User: A phenylalanine on a loop marks the binding site on my target, the SM-20-related protein from Thiothrix. The binder is a helical minibinder of 88 residues.

Target: MFKFKDQTDLIEALATQAWVVIPEFLKAEQVLQLRTQALSQYAAGRFKPAAVGQGSRQAVHADIRRDAVLWLEDHETGVASEFLNWLADLRLALNQALFLGLVETELHFAVYPSGGFYRKHIDNFRGSSARLITVILYLNQAWQPQEGGELRLYLDDRTLDIAPEPGKLVLFLSERFEHEVLPTQQERLSLTGWLRRRS

Starting binder: MKRKKTREELRKELEENPELFKKYAEEEFQENFERIEEDARKNSDDDDEEAFEEFKAELRKKMTKSLVKHRHIMFEQQVDELLAAQDQ

Predicted complex (target, then binder):
């Protein structure tokens, strides 16, 4: 059960360094359940190429990002529902501890095909500060170093490459770090999104 | 045409004007407190009002302690908002 057990430590990590990586946040069977859910929807044609930009300037730019996404809806069940509930508890704890004003969670499945990438960017861009915490939960099977697909996080004094290993959870303050997804040699699956303040 | 200030320039201006951050912090504290209070009241019905007032007092105490401990996060949040305001 991943509820509540590690939130104190991860909140402290977010408060001190603005990012945290929790390997094996999900057990193998939880990864499999979410992965099966995502791949079944992908096979059914429900994913859409991801766009960049805000509002009326949103557009699909394959030279910038090459993932396809499917947004989660209000009536999720199973592990997705459990994770959304865990994130709701995290929002409350972060509001109490860090005063972030978080009011909602938005998540989508993301699939990068082999050769997929996402060029260096910051999640809140130009006139927006609503996305405060970036959330990434990896749903891949065993991952080898040569398969690439790292999340490269540009810290103040160095870069950090985070392999997309099964069940790993990554959290970071969205406006603090530029980041990219390095080209992947293998299909790369995640549950990705944000904890948001009201805009 | 006025030049946009960098994050570092805005941070320095905020550091040199601590009353601006104090006001922001008080407003953010109150706003977050009220939101948590409102959510907690929705999840209770004919509850003991004295118990609810004790909940609020404990919440305020915990949040005040956290504000002191983690003020730098709120400070950077204000800098983020100032940066975003320049783009509008």
């Amino acid at each position: 059960m991943f509820k509540f057990k590690d939130q104190t430590d991860l909140i402290e990590a977010l408060a001190t360094q603005a990012w945290v990586v929790i390997p094996e946040f999900l057990k193998a069977e939880q990864v499999l359940q979410l992965r099966t859910q995502a791949l079944s929807q992908y096979a059914a044609g429900r994913f859409k190429p991801a766009a960049v930009g805000q509002g009326s300037r949103q557009a699909v730019h394959a030279d910038i990002r090459r993932d396809a996404v499917l947004w989660l809806e209000d009536h999720e069940t199973g592990v997705a529902s459990e994770f959304l509930n865990w994130l709701a508890d995290l929002r409350l704890a972060l509001n109490q501890a860090l005063f972030l004003g978080l009011v909602e969670t938005e998540l989508h499945f993301a699939v990068y095909p082999s050769g997929g990438f996402y060029r260096k960017h910051i999640d809140n861009f130009r006139g927006s500060s609503a996305r405060l915490i970036t959330v990434i939960l990896y749903l891949n099977q065993a991952w080898q170093p040569q398969e690439g697909g790292e999340l490269r996080l540009y810290l103040d004094d160095r870069t950090l490459d985070i392999a997309p290993e099964p069940g790993k959870l990554v959290l970071f303050l969205s406006e603090r770090f530029e980041h990219e997804v390095l080209p992947t040699q293998q299909e790369r699956l995640s549950l990705t999104g944000w904890l948001r303040r009201r805009s | 045409m006025k030049r946009k200030k960098t994050r570092e320039e805005l941070r320095k201006e905020l550091e040199e004007n601590p009353e601006l951050f104090k006001k922001y912090a008080e407003e953010e504290f109150q706003e977050n407190f009220e939101r948590i209070e409102e959510d907690a009241r929705k999840n209770s019905d004919d509850d003991d009002e004295e118990a609810f007032e004790e909940f609020k007092a404990e919440l305020r105490k915990k949040m005040t302690k956290s504000l002191v401990k983690h003020r730098h996060i709120m400070f950077e949040q204000q800098v983020d908002e100032l940066l975003a305001a320049q783009d509008q």

How do the two fit together?

Reply: That residue is the target's Phe99, surrounded by Phe29 and Asn32 from the binder's second helix and Met63, Leu67 and Met74 from its third. The binder also meets the target's helical residues Gln96 to Leu98, along with Glu12 and Ala15. All the structures and binding effects here are computed, and none has been tested by experiment. Each candidate is made from the best design so far, the baseline, and compared with it.

User: Is binding lower or higher after Met63→His in the binder?

Reply: Lower, by prediction. Met63 rests against the target's Gln96 and Phe99, while the histidine candidate has no reliable modeled placement. A flexible, nonpolar chain probably suits this spot better than a polar ring. The starting design remains the baseline.

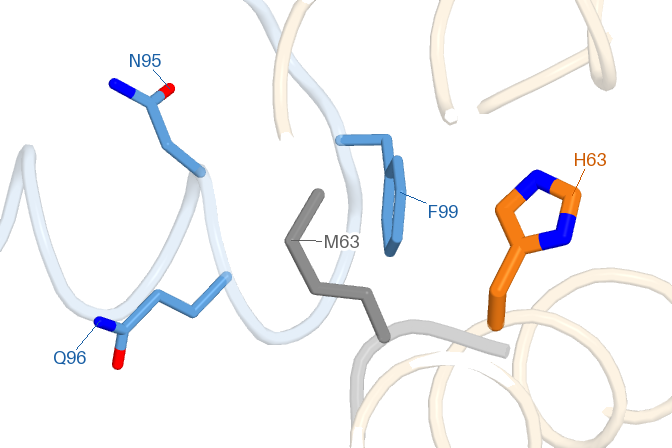
Met63→His beside the target's Asn95, Gln96 and Phe99, with the old side chain in gray, the new one in orange and target residues in blue. Throughout, dashed lines are the polar contacts of just the one model drawn; the description keeps to bonds found in a majority of the models.

User: Would Arg35→Met strengthen the binder's grip?

Reply: Yes, the predicted gain is large. On the second helix, Arg35 touches the target's Val103 but brings its positive charge close to the target's Arg198. Methionine keeps Val103 and adds Gly101, and the binder's Asp39 now meets the target's Leu92. Relief of charge repulsion, together with nonpolar packing, is the likely reason. This becomes the baseline.

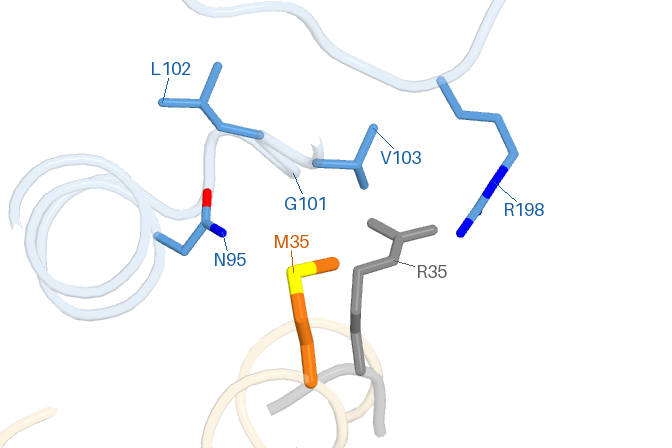
Arg35→Met with the target's Gly101, Val103 and Arg198.

User: Can the His70→Tyr candidate out-bind the baseline?

Reply: Yes, it is predicted to. His70, on the third helix, lies against the target's Ala15 and Leu98. Tyrosine keeps both, adds Ala97 and hydrogen-bonds to Glu12, which suggests that its longer, hydroxyl-tipped side chain can cover the nonpolar patch and reach the acid. Elsewhere, the binder's Glu28 meets Phe99, and its Met74 replaces Ile73 against Leu98. Tyr70 is carried forward.

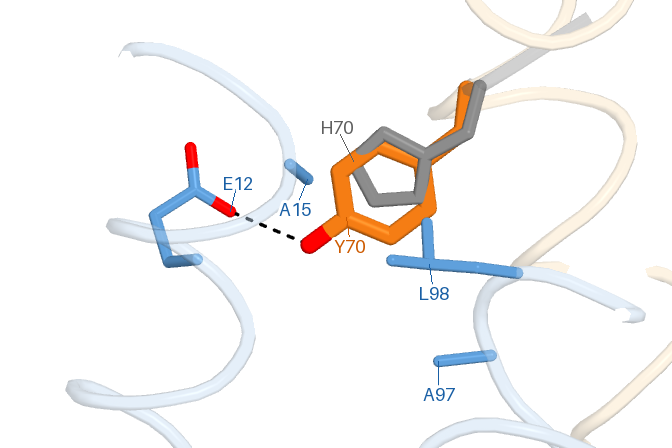
His70→Tyr with the target's Glu12, Ala15, Ala97 and Leu98.

User: Does binding go down or up with Glu28→Leu?

Reply: Up, in the prediction. Both side chains reach from the second helix to the target's Phe99, so the partner is unchanged. Leucine presumably offers that aromatic ring a better neighbor than a charged glutamate does. Leu28 joins the baseline.

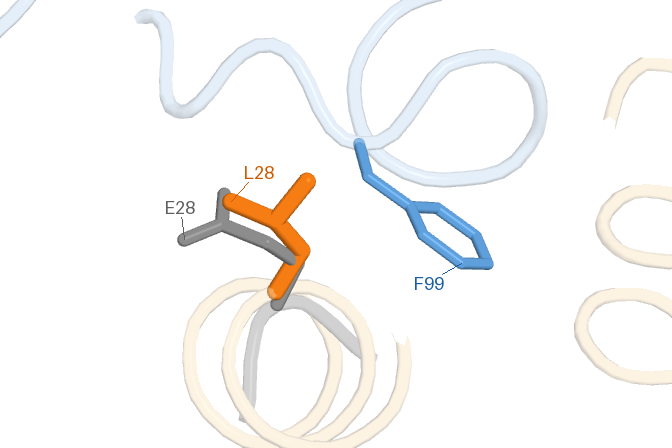
Glu28→Leu beside the target's Phe99.

User: Would Tyr70→Met tighten the hold on the target?

Reply: No, the predicted hold is far weaker. This candidate cannot be placed with confidence, so its contacts are unknown. Methionine lacks the ring that covers the target's Ala15, Ala97 and Leu98 and the hydroxyl that bonds to Glu12, so nonpolar character alone seems insufficient. Tyr70 stays.

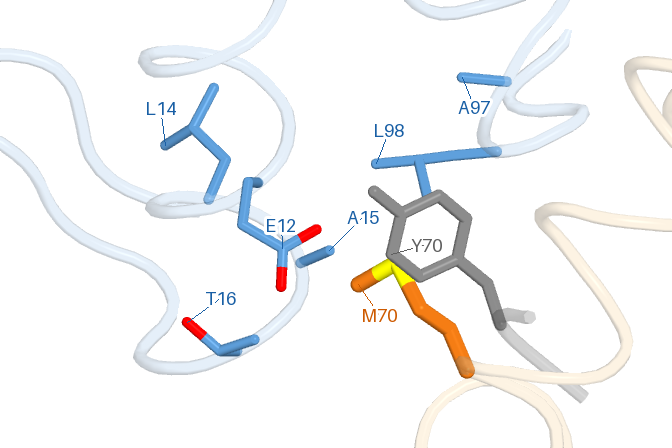
Tyr70→Met laid onto the earlier design's pose, with the target's Glu12, Ala15, Ala97 and Leu98.

User: Can Met35→Val beat the baseline?

Reply: No, the prediction is a tie. In the current baseline, Met35 contacts only the target's Gly101. Valine contacts Val103 instead, and the binder's Ser66 gains a hydrogen bond to the target's Gln96 backbone. It looks like an even trade between uncharged side chains, and the baseline keeps methionine.

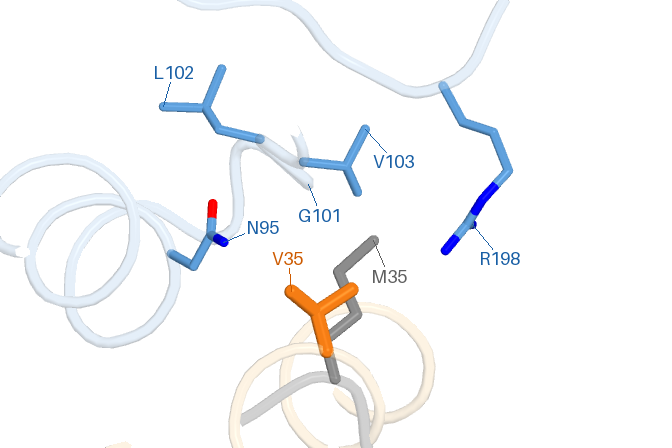
Met35→Val with the target's Gly101, Val103 and Arg198.

User: Is binding lower or higher after Met35→Ile/Gln77→Arg?

Reply: Higher, as computed. Isoleucine spans both Gly101 and Val103 of the target. On the third helix, Gln77 only grazes the target's Leu100, whereas arginine, a long hydrogen-bond donor, bonds to the backbone of Leu98 and Phe99. The binder's Ser66 also bonds to the Gln96 backbone, and its Asp80 no longer sits near the like charge of the target's Glu175. Either mutation could account for the gain, and both enter the baseline.

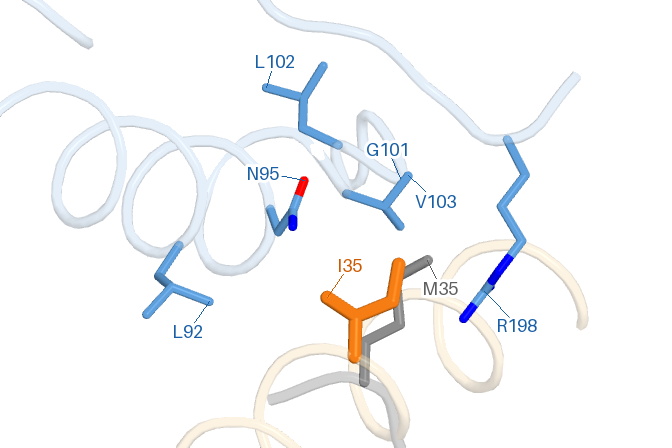
Met35→Ile with the target's Leu92, Gly101, Val103 and Arg198.

User: Would Arg7→Glu strengthen the grip?

Reply: No, predicted binding stays roughly where it is. Position 7 is on the first helix, where neither side chain keeps a contact with the target, which probably explains why reversing the charge matters so little. The binder's Ser66 loses its backbone bond at no evident cost. The baseline is unchanged.

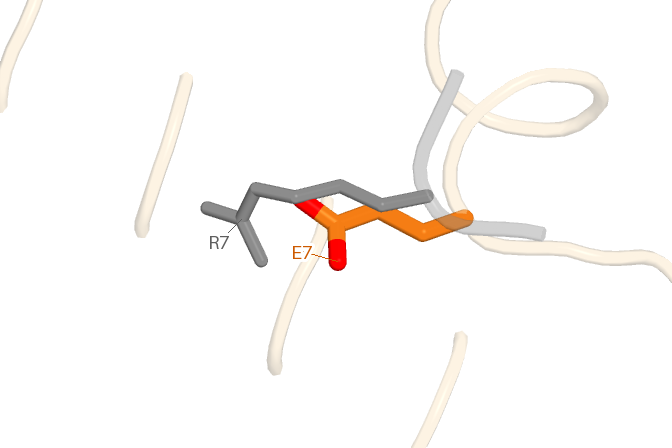
Arg7→Glu, with no target residue close enough to be drawn.

User: Can the Asp87→Trp candidate out-bind the baseline?

Reply: No, they are predicted to tie. Near the end of the third helix, Asp87 lies against the target's Arg126 and forms a salt bridge with it. Tryptophan keeps the contact without the bridge. An aromatic ring against arginine may make up for the lost charge pair. Asp87 remains.

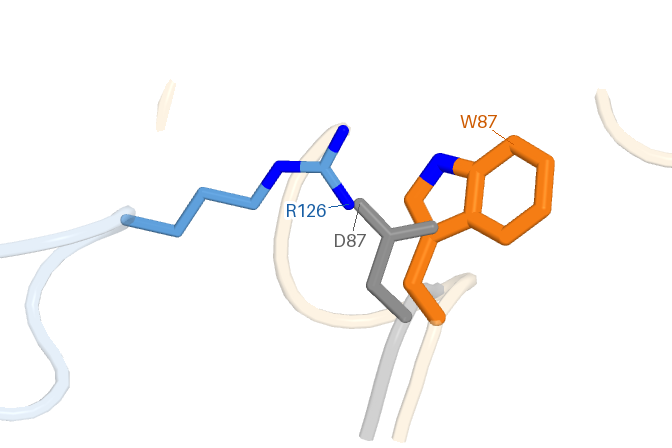
Asp87→Trp beside the target's Arg126.

User: Is binding weaker or stronger with Ser66→Met?

Reply: Neither; the estimate is essentially the same. Ser66, on the third helix, touches the target's Ala97 and bonds to the Gln96 backbone. Methionine retains only the Ala97 contact. That hydrogen bond comes and goes among similarly ranked candidates, so it appears to matter little. The baseline keeps serine.

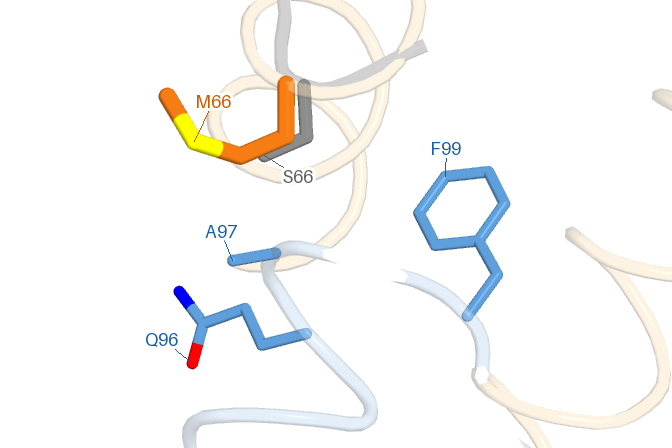
Ser66→Met with the target's Gln96, Ala97 and Phe99.

User: Would Asp39→Tyr/Met63→His improve the grip?

Reply: No, it weakens the predicted grip greatly. On the second helix, Asp39 touches the target's Leu92, but tyrosine finds no lasting partner. His63 keeps Phe99 and loses Gln96. Although the binder's Ser66 now touches Phe99, its Phe29 and Asn32 stop packing there, and Asn32 loses its bond to that residue's backbone. His63 is unfavorable by itself in the starting design, so it probably contributes, but the share due to Tyr39 is unclear. Neither is kept.

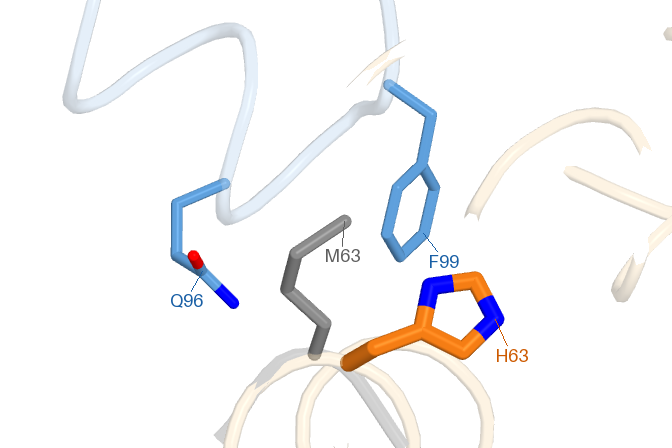
Met63→His with the target's Gln96 and Phe99.

User: Can Asn32→Met outdo the baseline?

Reply: No, it falls short in the prediction. From the second helix, Asn32 nestles against the target's Asn95 and Phe99 and hydrogen-bonds to the backbone of Phe99, Leu100 and Gly101. Methionine touches those loop residues without bonding to them, probably leaving polar backbone groups short of a partner. Asn32 stays.

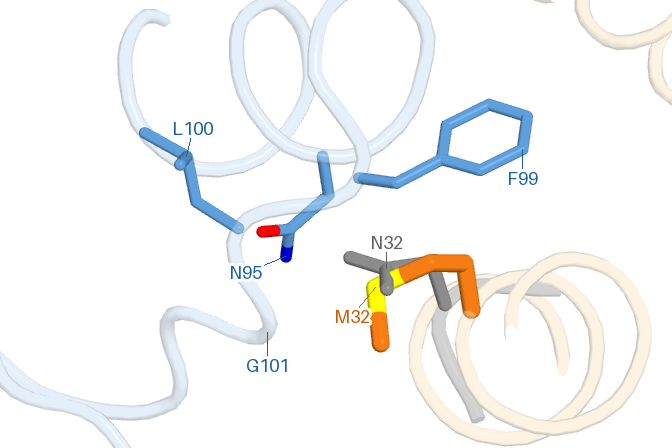
Asn32→Met with the target's Asn95, Phe99, Leu100 and Gly101.

User: Does Ile36→Leu lower or raise binding?

Reply: Neither, as modeled. Ile36, on the second helix, contacts the target's Asn95 and Gln96. Leucine does too and also reaches Leu92, with no clear benefit. These equally sized nonpolar side chains seem interchangeable here, and isoleucine is retained.

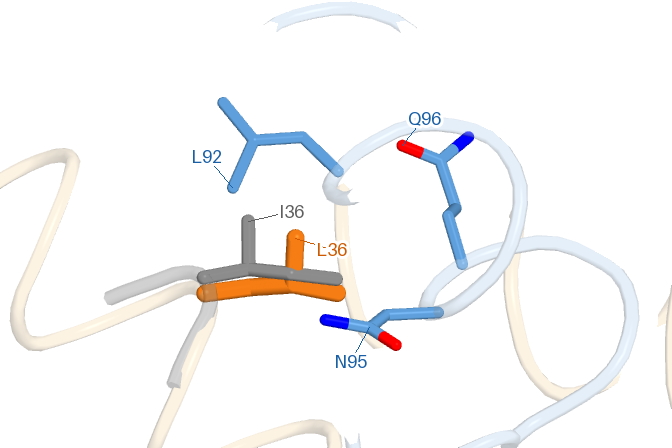
Ile36→Leu with the target's Leu92, Asn95 and Gln96.

User: Would Glu38→Asp make the binder hold more tightly?

Reply: No, expected binding is about the same. Glu38, also on the second helix, just brushes the target's Arg198, and the shorter aspartate makes no consistent contact. Despite the opposite charges, there is apparently little interaction to lose. The baseline stands.

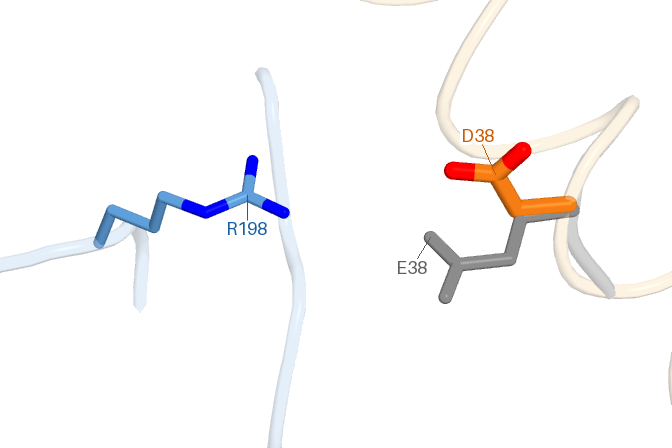
Glu38→Asp with the target's Arg198.

User: Can the Asn32→Ser/Ala84→Tyr candidate out-bind the baseline?

Reply: No, the computed result is a tie. Serine still touches the target's Asn95 and Phe99 but bonds only to the Gly101 backbone. On the third helix, Tyr84 settles against the target's Arg126, which alanine hardly reaches, and the binder's Ser66 loses its bond to Gln96. A small polar residue may suffice at position 32, or the tyrosine may offset a loss there. Neither is adopted.

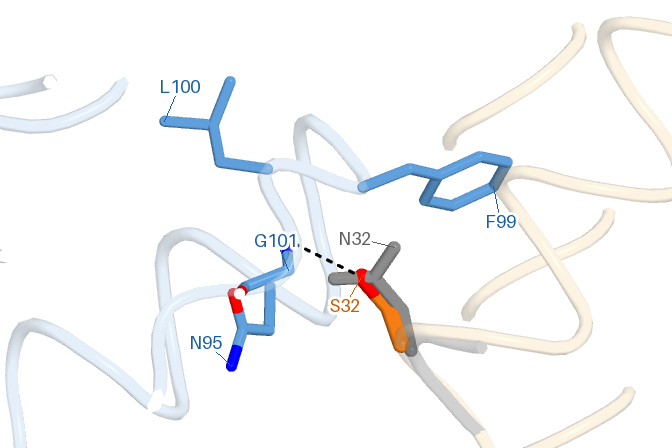
Asn32→Ser with the target's Asn95, Phe99, Leu100 and Gly101.

User: Is binding lower or higher after Asn32→Phe/Ala84→Gln?

Reply: Far lower, by prediction. Phenylalanine lies against the target's Phe99, Leu100 and Gly101 with none of asparagine's backbone bonds. The binder's Ile35, Ile36 and Asp39 also lose the target's Val103, Gln96 and Leu92, respectively. Gln84 only skims the target's Arg126 and Glu175. The bulky ring may be displacing the second helix, though neither mutation is tried alone. The baseline is unchanged.

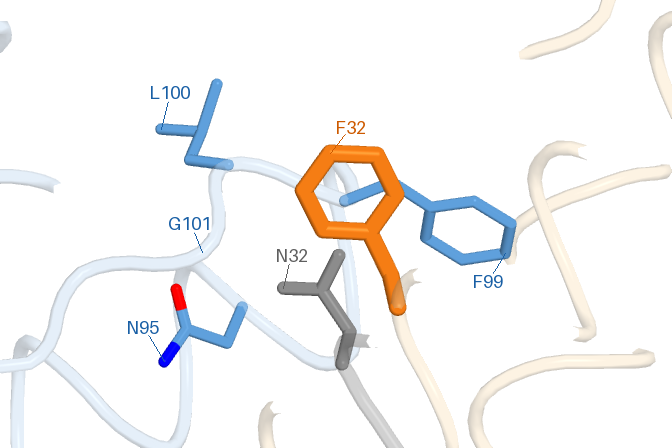
Asn32→Phe with the target's Asn95, Phe99, Leu100 and Gly101.

User: Which design ranks best overall?

Reply: The one carrying Glu28→Leu/Arg35→Ile/His70→Tyr/Gln77→Arg. It is predicted to bind far better than the start, and its interface is modeled with confidence.

Its sequence: MKRKKTREELRKELEENPELFKKYAEELFQENFEIIEEDARKNSDDDDEEAFEEFKAELRKKMTKSLVKYRHIMFERQVDELLAAQDQ

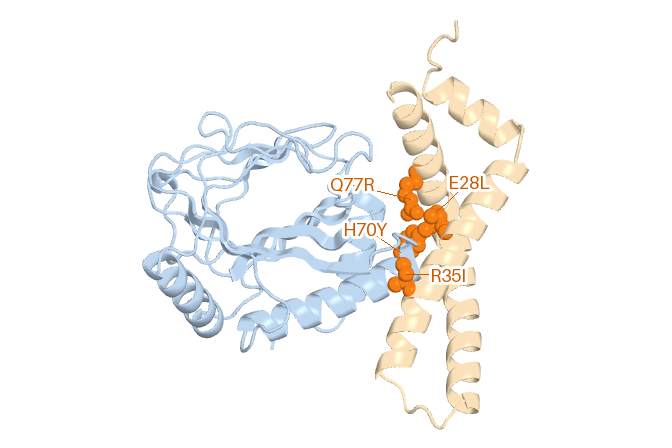
The whole final complex, with the target in pale blue, the binder in pale orange and side chains that differ from the start as orange spheres.

User: What does this target want from a binder?

Reply: The predictions favor a nonpolar cradle for the target's Phe99, built from the binder's Leu28, Phe29, Met63, Leu67 and Met74. They also favor hydrogen-bond partners for the nearby target backbone: a small polar residue such as asparagine at binder position 32, and possibly arginine at 77, whose benefit is seen only together with Ile35. Position 35 does best with an uncharged, nonpolar side chain facing the target's Gly101 and Val103. Position 70 does best with tyrosine, which covers the target's Ala15, Ala97 and Leu98 while bonding to Glu12.

The mutations tried at binder positions 7, 36, 38, 66 and 87 leave predicted binding about the same. The predictions argue against a positive charge at 35 near the target's Arg198, glutamate at 28, histidine at 63, methionine at 70, and large nonpolar side chains at 32.